Editing a minibinder against a Nudix hydrolase domain-containing protein

The target was a Nudix hydrolase domain-containing protein, possibly a single domain of it: MANYIKELREKVGHDYVILNFAGGCVFNELGEVLLQKRGDFNAWGFPGGAMEVGESAAETAIREIKEETGYDVEIDELIGVYTKYFQTYPNGDQAQAIVIFFKFSIVGGNTKIDGDETLDLQFFPLDKMPPLFNKQHEDCLQDLLEKRVGVYR

The starting binder was this 90-residue minibinder: SEEELEEEAVNLESNLFMNFFQVAAYMKKNGIEMPEEFQELMDEFVDVVENAKDPKELLKFLEDIMEQLIDLFAEISGDDDDVYDIYDQF

Structure prediction before any mutation:
Amino acid sequence: MANYIKELREKVGHDYVILNFAGGCVFNELGEVLLQKRGDFNAWGFPGGAMEVGESAAETAIREIKEETGYDVEIDELIGVYTKYFQTYPNGDQAQAIVIFFKFSIVGGNTKIDGDETLDLQFFPLDKMPPLFNKQHEDCLQDLLEKRVGVYR
Amino acid sequence: SEEELEEEAVNLESNLFMNFFQVAAYMKKNGIEMPEEFQELMDEFVDVVENAKDPKELLKFLEDIMEQLIDLFAEISGDDDDVYDIYDQF
Repeated sequence: MANYIKELREKVGHDYVILNFAGGCVFNELGEVLLQKRGDFNAWGFPGGAMEVGESAAETAIREIKEETGYDVEIDELIGVYTKYFQTYPNGDQAQAIVIFFKFSIVGGNTKIDGDETLDLQFFPLDKMPPLFNKQHEDCLQDLLEKRVGVYR
Repeated sequence: SEEELEEEAVNLESNLFMNFFQVAAYMKKNGIEMPEEFQELMDEFVDVVENAKDPKELLKFLEDIMEQLIDLFAEISGDDDDVYDIYDQF
């Protein structure tokens, strides 16, 4: 299926590459935002994932949100782009992440519960946000709370 | 500068946090019993984060832990060429 990163790594090994990700904040009708729990820790993050060759950032975000949460969403706004964040992965791969972050409304679908606990999903009011798992997600949240749109980071 | 070292340490700490989660998820997905070495390394990570106060020393400890986790994951995953779920979330 999606083999872009694997094919790239076969050519470049673990060296730094620049990778593109897309995701965002998914709101329900109560104005609460959907987060995913990252493991057994009290650390949460926004849904999204890596772009594949042939997708726009919008297509990536909508696909990843559907896969991860079961919701069909539409884009309301571009919150911003976040471009100077660094990841070292468990296999030693290194990346600079370019994240395109959108605001979404739910237009269909159902919360996906597979039998695996790694997809804990919960809506949070903006005034009761839990800790997010890294600085990149916290920066996105801060821009969201300040009602910023079209930011460049 | 000291500010740059603090930023690097915070970033590496977050990467490690996520990497421990991803390695644990990989082991669960593949029915692999958690090695004692993995638990010991997680305990070391927690201890270093809780007790190191100098950003330069903290960064050095975190880099060492990351190197050890990468080596351990290479042992756990072996020749498995299907480890790219580590990129599925950002």

All structures and binding changes here came from a computational model assessing predicted interfaces, and none was measured.

On one side of the site, target residues F86 to D93 met binder helices 1, 3 and 4, and helix 4 also lay against the target helix bearing I5, K6 and R9. On the other, binder helix 1 reached across to target R38, F41 and F133. The binder's last residue sat in a pocket lined by target F21, F46, P47, G48, V99 and H137. Each variant was made from, and compared with, the best design so far, called the parent.

The first variant was M18A/Y87G. Binder M18, in helix 1, had rested on target R38 and F133. Binder Y87, in helix 4, had lain against target I5, L19, Y89 and D93 while hydrogen bonding to R9 and D93. Carrying both edits, the binder was predicted to bind less well than the parent. A18 kept only target F133, and G87 hardly reached the target. Losing a ring that supplied both packing and hydrogen bonds was probably costly, and glycine also tends to loosen helices, but this variant could not separate the two edits.

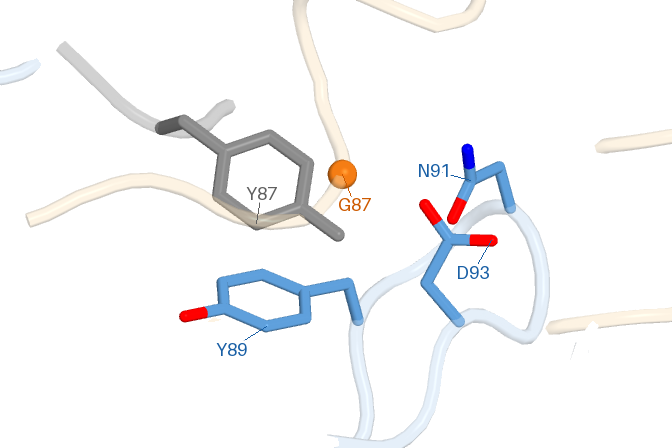
Y87G near target Y89, N91 and D93, with the old binder laid onto the new pose, the old side chain gray, the new residue orange and target residues blue. The close-ups each come from a single predicted structure, whose polar contacts are dashed; the text follows the consensus of the predictions, so the two can differ.

F17L changed a helix 1 residue that had leaned on target F41 and A43. When it was introduced, the modelled complex was about as tight as before. The leucine found no lasting contact with the target, which suggests that the ring had contributed little in this parent. The edit was not kept.

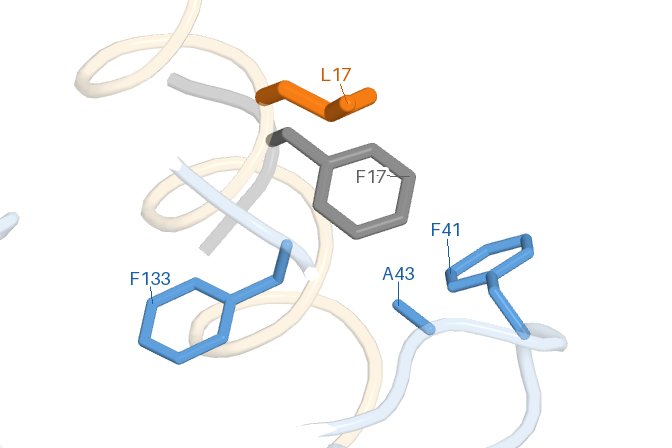
F17L beside target F41, A43 and F133.

Q89M altered the binder's tail, where the glutamine had touched target R38 and hydrogen bonded to it. Compared with the parent, its predicted binding was judged equivalent. The methionine lay against target R38 and F133, so added nonpolar contact may have offset the missing hydrogen bond. The parent stayed.

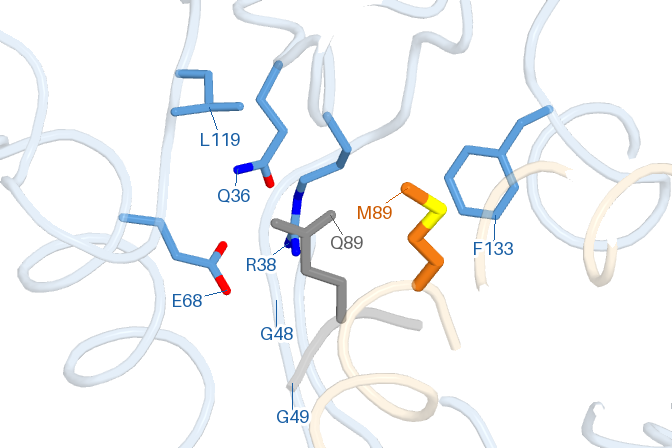
Q89M among target Q36, R38, E68 and F133.

Next came N15A/D88Q. Binder N15, in helix 1, had hydrogen bonded to target Q87 and the backbone of F86 and T88, while binder D88, in helix 4, had only grazed target G48, G49, E64 and E68. In this variant the computed interaction was weakened. Q88 gained a backbone-to-backbone hydrogen bond with target A50, but A15 had no stable contact. An asparagine amide can pair with the exposed edge of a strand and a methyl group cannot, a plausible cause, although neither edit was tested alone.

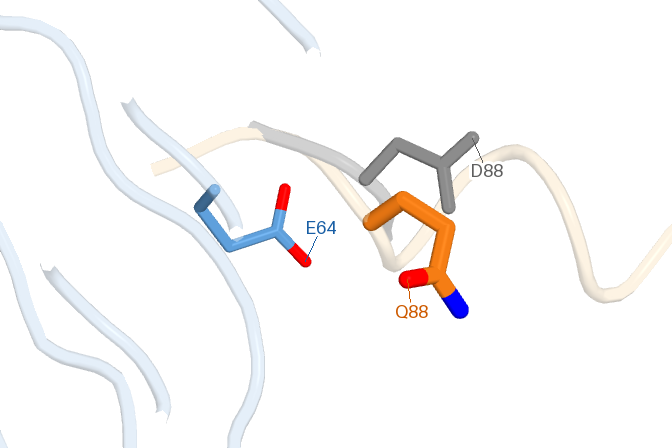
D88Q with target E64.

In F21Y/Q89F, binder F21 in helix 1 had covered target R38 and G39, and binder Q89 had hydrogen bonded to that same arginine. The predicted consequence was preserved binding. Y21 kept the old contacts, whereas F89 only brushed target R38. Both the added hydroxyl and the loss of the amide appeared tolerable, unless their effects cancelled. The starting design remained the parent.

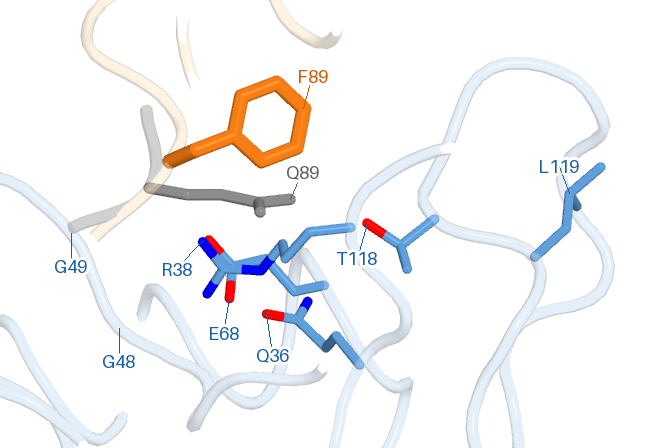
Q89F among target Q36, R38, E68 and L119.

M66L replaced a helix 3 methionine that had sat against target T88. In the model, the change seemed to help. The leucine itself only skimmed T88, but binder Q22 and I70 gained contact with target P90, and binder N15 with target T88, while some other helix 1 contacts were lost. The shorter, branched side chain may have let the helices settle differently around this part of the target. The M66L design became the parent.

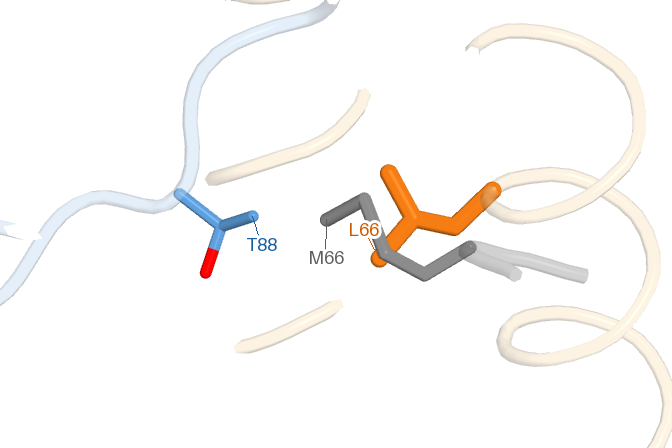
M66L beside target T88.

F21Y/D88Y changed the binder ring lying over target R38 and G39, along with the aspartate loosely facing target G48, G49, E64 and E68. With these edits, the binder was impaired in predicted binding. Y21 again kept its contacts. Y88, however, met target I5, L19, Y89 and D93 and hydrogen bonded to R9 and D93, the very partners binder Y87 had used. That suggests the end of helix 4 had shifted to seat the new tyrosine.

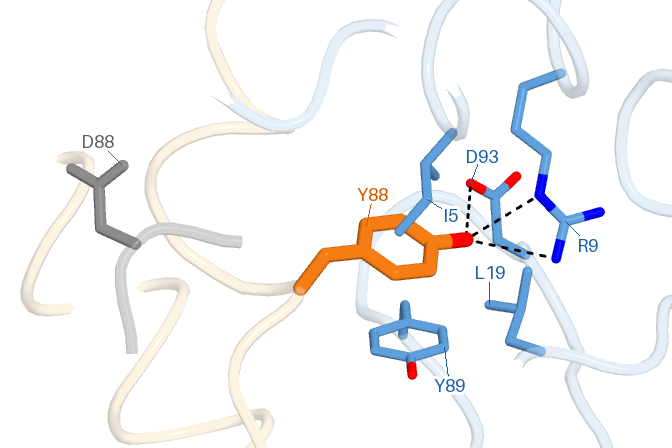
D88Y with target I5, R9, L19, Y89 and D93, the old binder laid onto the new pose.

In Q22M/L66Q, binder Q22 in helix 1 had rested on target Y89 and P90, and binder L66 had lightly touched target T88. When the pair was introduced, the modelled complex was weaker. Both new residues kept the old contacts, so those did not explain the result. A polar glutamine at 66 might have disturbed the binder's own packing, or methionine might have suited position 22 poorly.

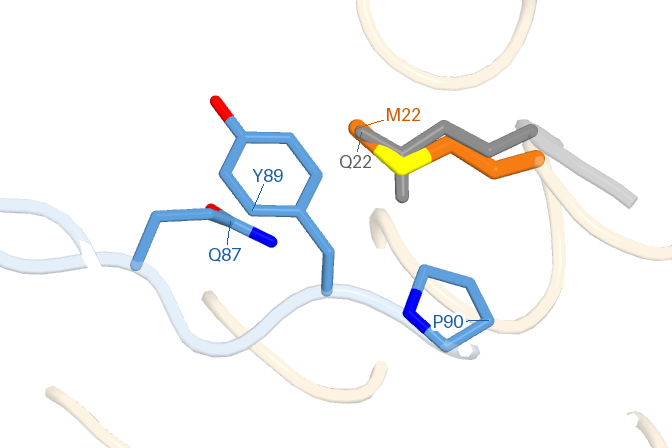
Q22M near target Q87, Y89 and P90.

Q22M/Q89L again replaced the glutamine on target Y89 and P90, this time with the tail glutamine, which in this parent hydrogen bonded to target Q36. Set against the parent, the variant's computed binding was judged worse. M22 retained its neighbours, and L89 traded the hydrogen bond for contact with target F133. Suspicion fell on Q22M, shared with the previous variant, though it had not been isolated.

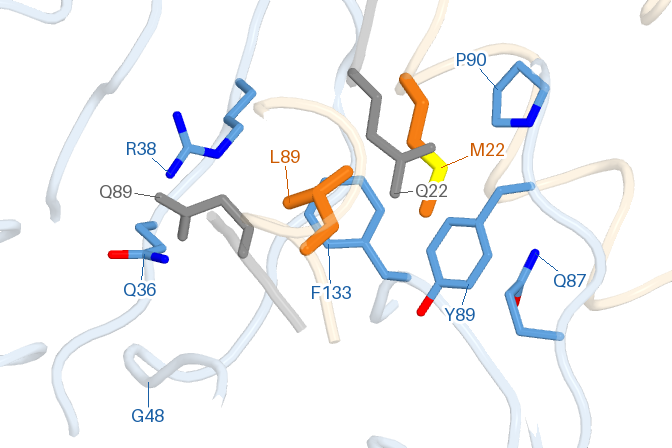
Q89L and Q22M with target Q36, R38, Y89, P90 and F133.

D88Y was then made alone, replacing the aspartate at the fringe of target G48, G49, E64 and E68. In this variant the predicted interaction was weakened. Y88 once more took up the site around target R9 and D93, and binder N15 lost its hold on target T88. This edit was therefore enough to do harm without F21Y. A second tyrosine probably competed for the place of binder Y87 and pulled the binder out of register, so a well-connected new side chain did not make a better interface.

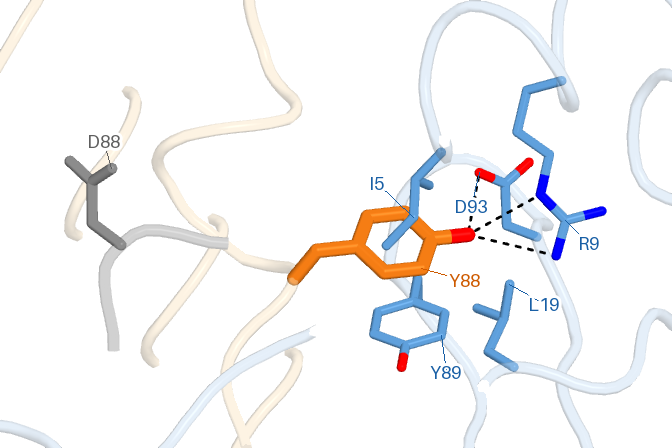
D88Y as a single edit near target I5, R9, L19, Y89 and D93, the old binder laid onto the new pose.

M18A, also alone, shortened the helix 1 side chain that spanned target R38 and F133. The computed consequence was weakened binding. The alanine touched target F133 but no longer R38. Methionine's length and flexibility probably let it cover both the ring and the arginine's aliphatic stem. M18A could thus have explained some of the first variant's loss, leaving the share of Y87G unknown.

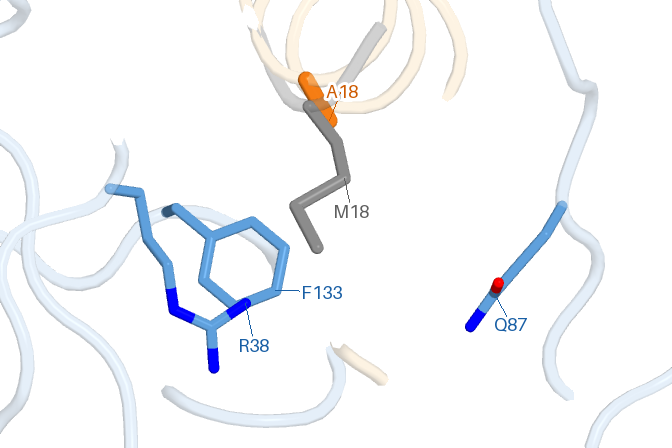
M18A with target R38, Q87 and F133.

In V23T/F90L, binder V23 in helix 1 had touched target P90. Binder F90 had filled the pocket of target F21, G23, F46, P47, G48, V99 and H137, its backbone hydrogen bonding to R38 and H137. The change seemed to help predicted binding. T23 scarcely reached target P90. L90 gave up target G23 and F46, kept the other contacts and added a backbone-to-backbone hydrogen bond with target G48. The smaller side chain may have let the chain end seat better. Both edits joined M66L in the new parent.

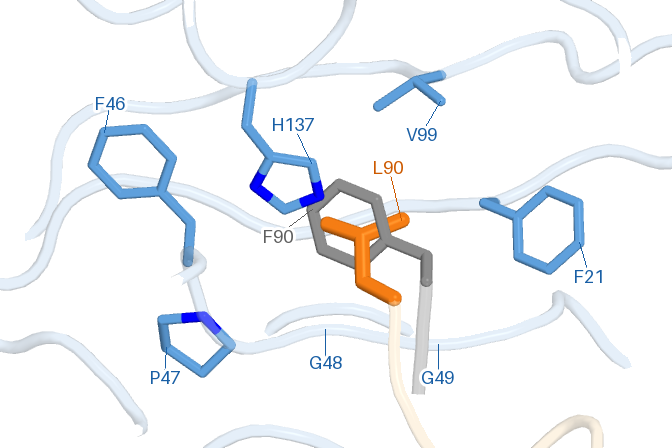
F90L among target F21, F46, P47, G48, V99 and H137.

V46N/I70A changed a helix 2 valine lying on target F41 and a helix 3 isoleucine lying on target G92. Carrying these, the binder was expected to bind less well than the parent. N46 still met target F41, but A70 left G92 and only grazed P90. Alanine may have been too short to cover the target loop, or asparagine a poorer partner for an aromatic ring.

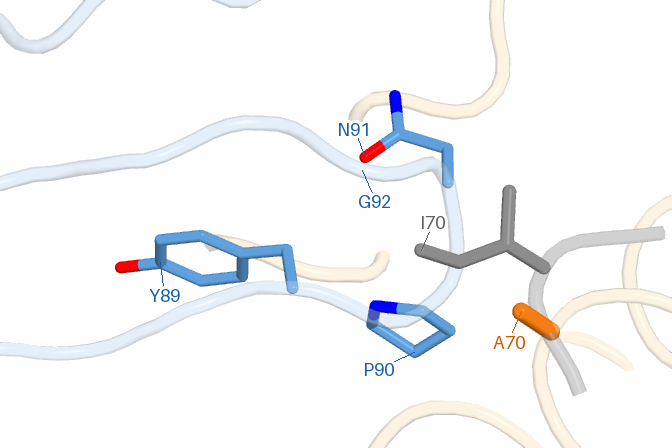
I70A beside target Y89, P90, N91 and G92.

In D81E/Y84W, binder D81, in the loop before helix 4, had formed a salt bridge with target K6, and binder Y84, in that helix, had lain along target K6 and R9. When these edits were introduced, the modelled complex was far weaker. W84 extended its contacts to target I5, but E81 lost the salt bridge despite having the same charge. Distant contacts also moved, with binder M18 leaving target R38. The longer acid, the bulkier ring or both may have upset the fit of the whole binder.

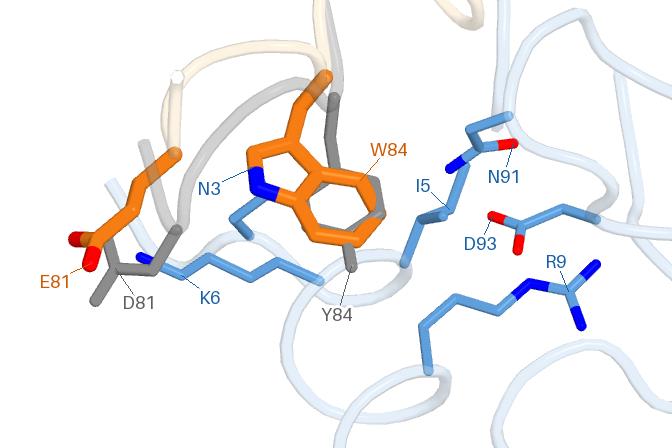
Y84W and D81E near target I5, K6, R9 and D93.

L90F put phenylalanine back where the binder's leucine had occupied the pocket and bonded to the backbone of target G48. Against the parent, its predicted binding was judged worse. The ring touched more of the target, including G23, F46 and Q136, but the G48 hydrogen bond disappeared. Because binder T23 stayed in place, this isolated leucine as the favored residue at 90, probably because backbone placement mattered more than extra bulk.

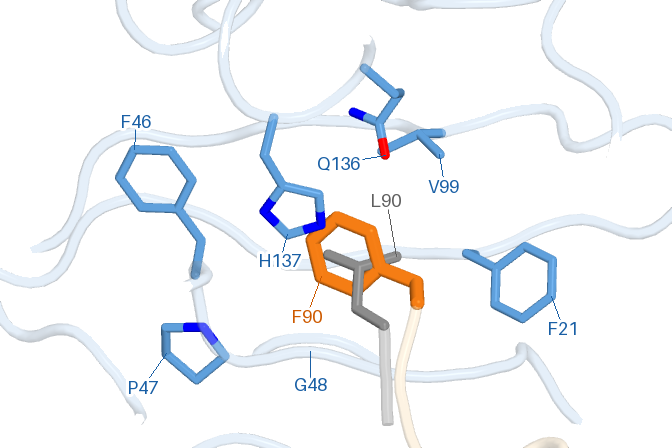
L90F among target F21, F46, G48, V99, Q136 and H137.

Q89L alone removed the tail amide that hydrogen bonded to target Q36. In this variant the computed interaction was preserved, and the parent stayed. The leucine lay against target R38 and E68, perhaps compensating for the lost bond. This pointed further toward Q22M as the liability in Q22M/Q89L, although the parents differed.

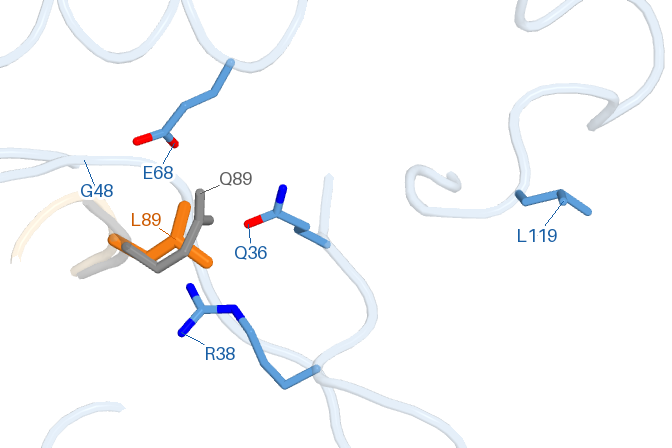
Q89L with target Q36, R38, G48, E68 and L119.

The best design carried V23T/M66L/F90L, had a confidently modelled interface and was predicted to bind better than the start: SEEELEEEAVNLESNLFMNFFQTAAYMKKNGIEMPEEFQELMDEFVDVVENAKDPKELLKFLEDILEQLIDLFAEISGDDDDVYDIYDQL

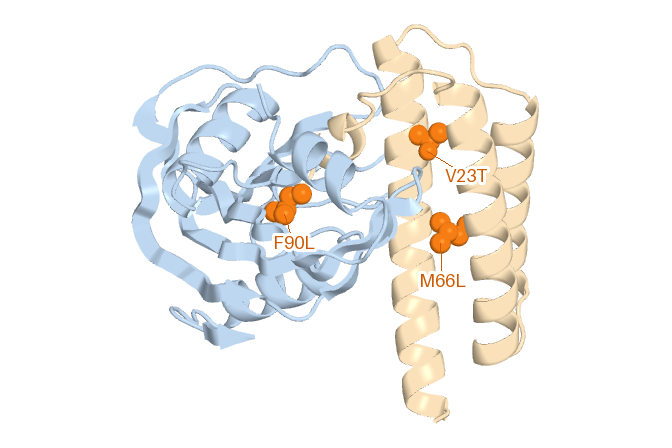
The whole final complex, with the target pale blue, the binder pale orange and the V23T, M66L and F90L side chains as orange spheres.

For this target, the predictions favored a binder ending in leucine rather than phenylalanine at 90, with its backbone bonded to target R38, G48 and H137. They favored a long nonpolar side chain at binder 18, across target R38 and F133, and leucine over methionine at binder 66. Paired edits suggested, less firmly, keeping binder N15 against the target's strand edge, Q22 and I70 around target Y89 to G92, V46 on target F41, and Y87 bonded to target R9 and D93. Binder position 89 accepted varied side chains, 17 tolerated leucine, and T23 had no demonstrated benefit of its own.

The predictions disfavored trimming binder 18 to alanine and placing a second tyrosine at 88. Above all, they disfavored enlarging binder D81 and Y84 together, where a short acid and a tyrosine suited the target helix bearing K6 and R9.